# Minibinder variants against a bacterial ABM domain-containing protein

Target, ABM domain-containing protein: MIAVLFEAMAVTEKKERYFQLAEQLKPLLSDIEGFISIERFQSTTNPDKFISLSWWQDEEAIKKWKKNVQHKLAQNEGKSSIFSSYKINVLTSTREYCSQ

Starting binder: GRYWFLESDNPNKVLEELADFRDRALSMGPDPDDIFIFRVRGREFVARSMKDLDSYVFILAFQ

Folding the sequences together gives this model.
Amino acid sequence: MIAVLFEAMAVTEKKERYFQLAEQLKPLLSDIEGFISIERFQSTTNPDKFISLSWWQDEEAIKKWKKNVQHKLAQNEGKSSIFSSYKINVLTSTREYCSQ
Amino acid sequence: GRYWFLESDNPNKVLEELADFRDRALSMGPDPDDIFIFRVRGREFVARSMKDLDSYVFILAFQ
């Protein structure tokens, strides 16, 4: 399994709109081949900071889904109306410990 | 404003198709209040502005 960690600062007045749009898109995500899950978290100390953690079966599923679209958006000097800054990491687990 | 339509039968390609849809609309000079409707396997999604369409593409691409 592969994790995608999206870390972002939302434009303050657009934060609520981001969550609304993201929730509306959730039904579409369940049909993507190799997509497992996604959850969004808001910082307890900075209300404009959030992360999105998604899980995918493998890196090929991520590549098929995102192709060049993510790169194209990053190359455009983003007038993302929602985010002032962001960072993405594609991660593998090196160790896993679970509580029972 | 105008209505723009996209229909997709392949959820795995919808991000690419939606990005192309956004680019086509931008190249034609959309009005601020144009409405964008896209349908994926019978599910309908509505972007009530170019800003919302842009946000949909961004959200899907980075999550």

All structures and binding effects described here were predicted by a model, and none was measured experimentally.

1. F45->L/L60->E greatly reduced predicted binding, so the starting design was kept. Binder F45, in strand 3, had rested on target Q24, L25 and L28. Binder L60, in helix 2, had lain against target L25 and W65, with a backbone hydrogen bond to W65. The model could not place this candidate reliably on the target. Putting a charge against leucine and tryptophan was a likely cause, although losing the ring at position 45 may also have mattered.

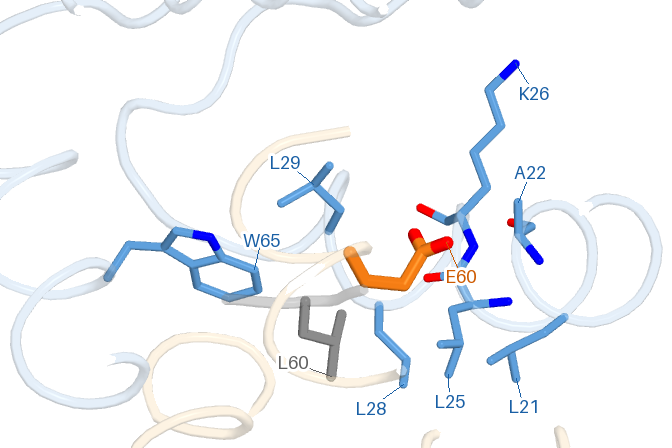
Binder L60->E, with the old side chain in gray, the new one in orange and target residues, including L25, L28 and W65, in blue. These views use one predicted model apiece and draw its polar contacts as dashes; the text follows the consensus of the predictions, so the two can differ.

2. F62->N had a positive predicted effect. At the end of binder helix 2, the phenylalanine had contacted target F6, Q70, L73, Y86 and I88. The smaller, polar asparagine kept I88 and formed a hydrogen bond to target K66. Contacts also shifted elsewhere: binder V40 and Q63 reached target L28 and L29 respectively, while binder V57 left target L73. The benefit may have come from the hydrogen bond or from this resettling. The candidate became the best design so far.

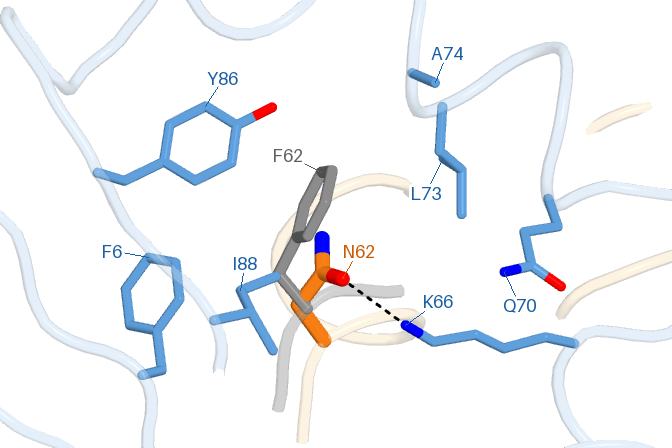
Binder F62->N among target F6, K66, L73, Y86 and I88.

3. R41->H/A61->W left predicted binding essentially unchanged and was not kept. In a binder loop, histidine replaced the salt bridge between R41 and target D31 with a hydrogen bond. In helix 2, binder A61 had touched target L73, whereas tryptophan also covered target K66, V69 and Q70 and made a backbone hydrogen bond to K66. Either both mutations mattered little or their effects cancelled.

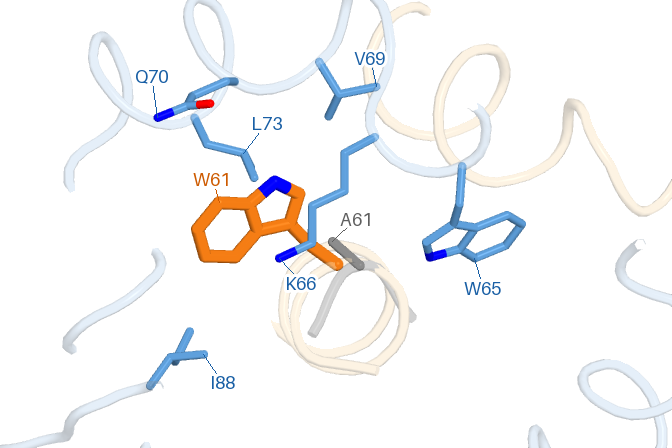
Binder A61->W with target K66, V69, Q70 and L73.

4. V40->E/F58->M made the design less likely to bind, by the model, and was dropped. Binder V40, in strand 2, had sat against target L28, and glutamate exchanged that nonpolar contact for a negative charge near target D31. In helix 2, binder F58 had met target F6, F83 and Y86, of which methionine retained only Y86. Charge repulsion and lost aromatic packing were both plausible costs, and this candidate could not separate them.

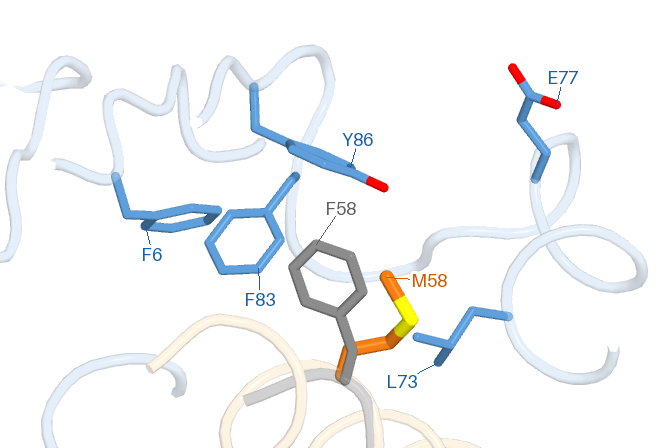
Binder F58->M beside target F6, F83 and Y86.

5. For Y56->F, the predicted effect was negative, and the tyrosine stayed. From binder helix 2, Y56 had packed against target L21 and L25 while hydrogen bonding to target Q24. Phenylalanine still touched these residues but lacked the hydroxyl needed for the bond. Because the ring contacts survived, the result suggested that this polar link at the edge of a nonpolar patch was useful.

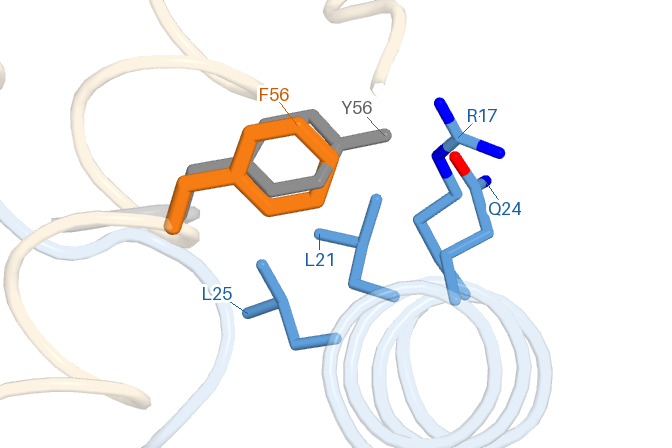
Binder Y56->F with target L21, Q24 and L25.

6. With R41->L, the design was about as likely to bind as before, by the model, and arginine was retained. The binder's loop lost its salt bridge to target D31, which leucine only grazed. Elsewhere, binder A19 and D23 gained contact with target V69 and K72 respectively, and the backbone of binder Q63 changed hydrogen bond partners. Together with candidate 3, this implied that the salt bridge was dispensable.

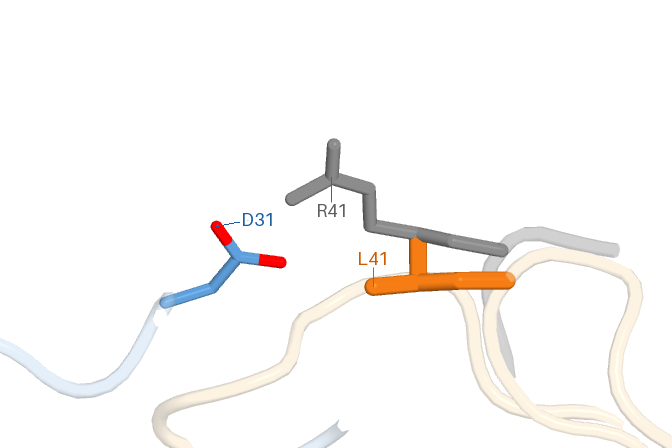
Binder R41->L next to target D31.

7. A19->V/S55->M improved predicted binding, and both mutations were carried forward. The small original side chains had scarcely reached the target. In binder helix 1, V19 now pressed against target V69 and K72, while M55, in helix 2, stretched across target K14, R17, L21 and I82. Methionine is flexible and can pack against the carbon stems of lysine and arginine as well as nonpolar residues. Binder Q63 lost its hydrogen bond to target R40, but better filling of gaps probably outweighed that. Neither mutation was tested alone.

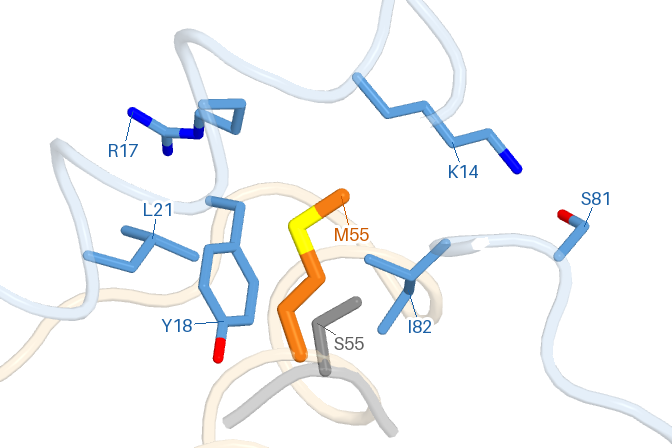
Binder S55->M among target K14, R17, L21 and I82.

8. E16->F/L60->D had a strongly negative predicted effect and was discarded. Binder E16, in helix 1, had touched target V69, and binder L60 had still rested on target L25 and W65. No dependable complex emerged, so the new contacts were unknown. As in candidate 1, an acid had replaced L60, which pointed to the cost of burying a carboxylate without a compensating charge. In both cases, however, a second mutation was present.

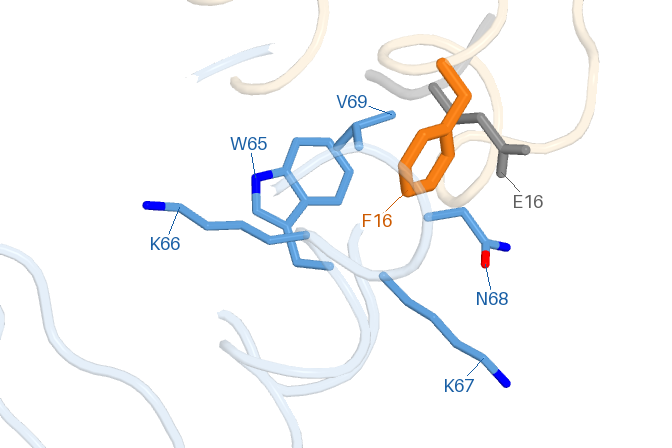
Binder E16->F, laid onto the earlier design's pose, near target K67, N68 and V69.

9. K51->E/F58->Q was more likely to bind, by the model, and became the best design so far. Both positions lay in binder helix 2. K51 had held a positive charge close to target K14, whereas glutamate formed a salt bridge with that lysine and a hydrogen bond to target S81. Binder Q58 kept target I82 and F83 but gave up the ring's contacts with target F6, Y18 and Y86. Turning repulsion into attraction was a natural explanation, although the contribution of each mutation remained unresolved.

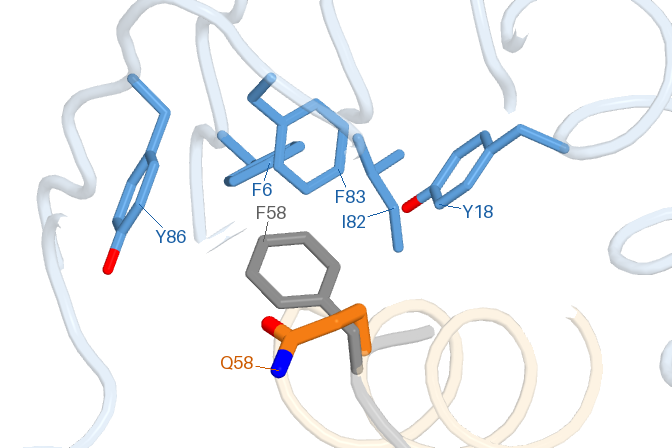
Binder F58->Q with target F6, Y18, I82, F83 and Y86.

10. After N62->H, predicted binding was about the same. Binder N62 by then touched only target F6, and the histidine ring extended to target Y86 and I88 as well. The added contacts brought no evident benefit at this end of helix 2, so asparagine stayed.

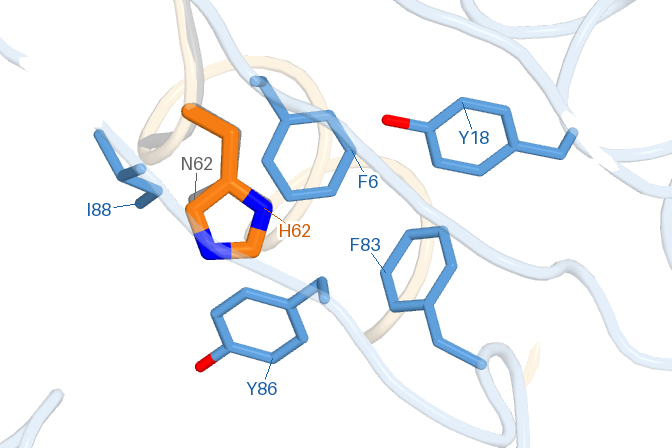
Binder N62->H near target F6, Y86 and I88.

11. N62->W had a neutral predicted effect and was not adopted. Tryptophan kept the contact with target F6 and added target K66, Y86 and I88. A large ring was therefore tolerated, so size alone could not explain why asparagine had beaten phenylalanine in candidate 2. Nearby binder positions, including 58, had changed since then, but the contacts did not settle the question.

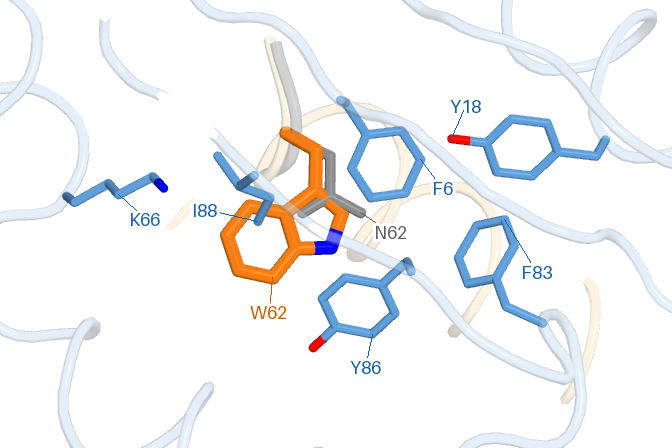
Binder N62->W among target F6, K66, Y86 and I88.

12. E16->Y made no appreciable difference to predicted binding, and glutamate remained. From binder helix 1, both side chains lay against N68 and V69 in a target loop, so the ring found no new partner. Tolerance of an aromatic residue here strengthened the inference that L60->D had been the damaging mutation in candidate 8.

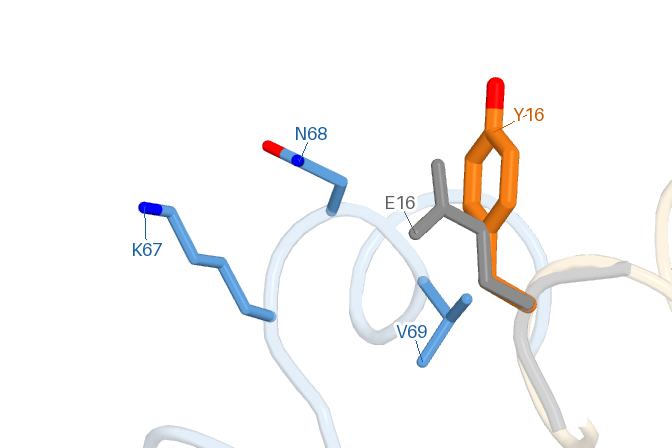
Binder E16->Y beside target K67, N68 and V69.

13. F5->V/V19->I was neither more nor less likely to bind, by the model, and was set aside. Binder position 5, in strand 1, had no consistent target contact with either side chain. Isoleucine at binder position 19 kept target V69 and K72 and added L73, while binder F38 and F45 picked up target L25 and L28 respectively. Valine may already have supplied most of the useful packing at position 19.

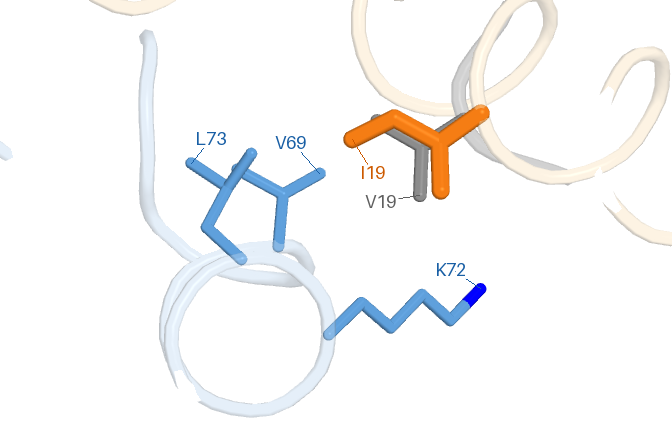
Binder V19->I with target V69, K72 and L73.

14. E16->S/D52->E left predicted binding unchanged, and neither mutation was kept. Serine at binder position 16 gave up the packing against target N68 and V69, only brushing K67 and V69. In helix 2, binder E52 preserved the aspartate's salt bridge to target R17 and its contact with target L21, and also lay along R17. Position 16 appeared permissive, and either acid seemed adequate at 52.

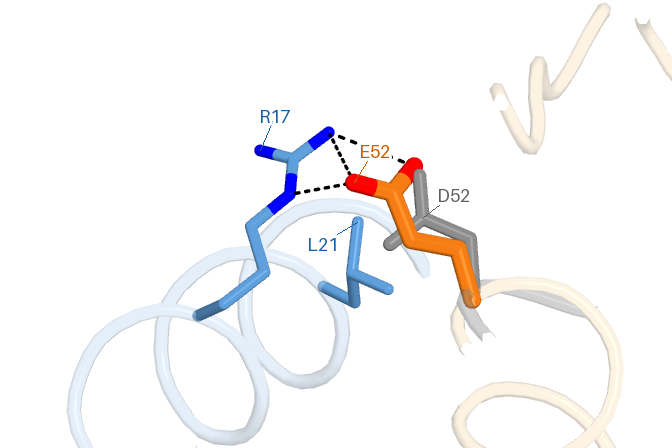
Binder D52->E beside target R17 and L21.

15. The predicted effect of D52->E/Q63->L was negligible, so the best design so far stood. Binder E52 again held the salt bridge to target R17. At the binder's C-terminus, Q63 had touched target L29 and F35, and leucine kept both while adding target W65. A nonpolar side chain suited those neighbors chemically, but the pair of mutations showed no advantage.

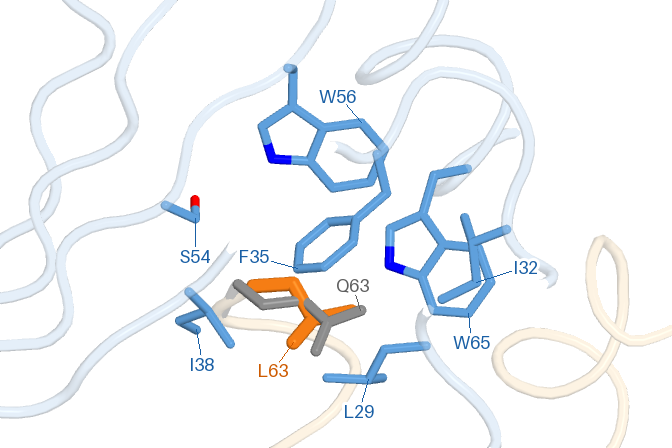
Binder Q63->L among target L29, F35 and W65.

16. Q63->L alone also left predicted binding about the same and was not carried forward. Leucine once more added target W65 to the glutamine's contacts with target L29 and F35. This suggested that both mutations in candidate 15 had been close to neutral, with neither hiding a gain from the other.

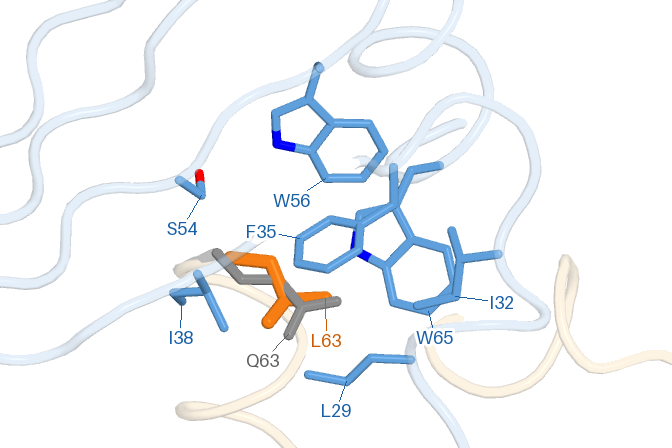
Binder Q63->L with target L29, I32, F35, W56 and W65.

The best design overall was candidate 9, which carried A19->V/K51->E/S55->M/F58->Q/F62->N. It was far more likely to bind than the starting design, by the model, and its interface was predicted with confidence.

Final binder: GRYWFLESDNPNKVLEELVDFRDRALSMGPDPDDIFIFRVRGREFVARSMEDLDMYVQILANQ

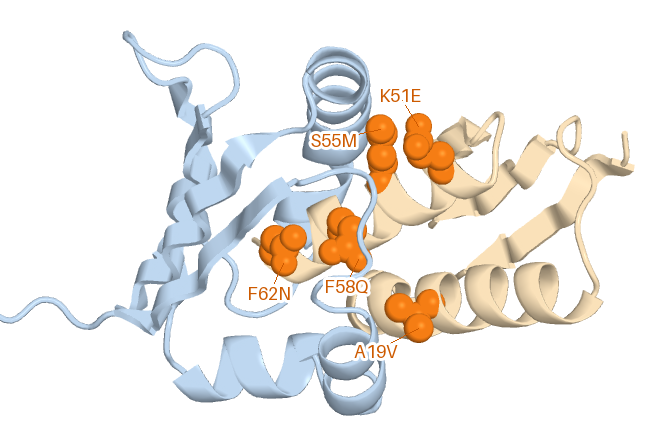
The final complex, with the target in pale blue, the binder in pale orange and side chains that differ from the start as orange spheres.

The predictions favored a binder whose helix 2 laid nonpolar side chains over target Y18, L21, L25 and W65. Binder M55, Y56, I59 and L60 formed that core, although I59 was never varied, and position 56 did better with a hydroxyl for target Q24. Around it, binder V14, L15, V40 and F45 extended the nonpolar surface, and valine or isoleucine at 19 covered target V69 and K72. The favored charge pattern placed acids at binder positions 51 and 52, opposite target K14 and R17.

Modest polar residues sufficed at binder positions 58 and 62, while 16, 41 and 63 tolerated the substitutions tried, and extra contacts at 62 and 63 brought no predicted gain. The predictions argued against removing the hydroxyl of binder Y56. On evidence from paired mutations, they also disfavored like charges facing target K14 or D31 and, most strongly, an acid in place of binder L60.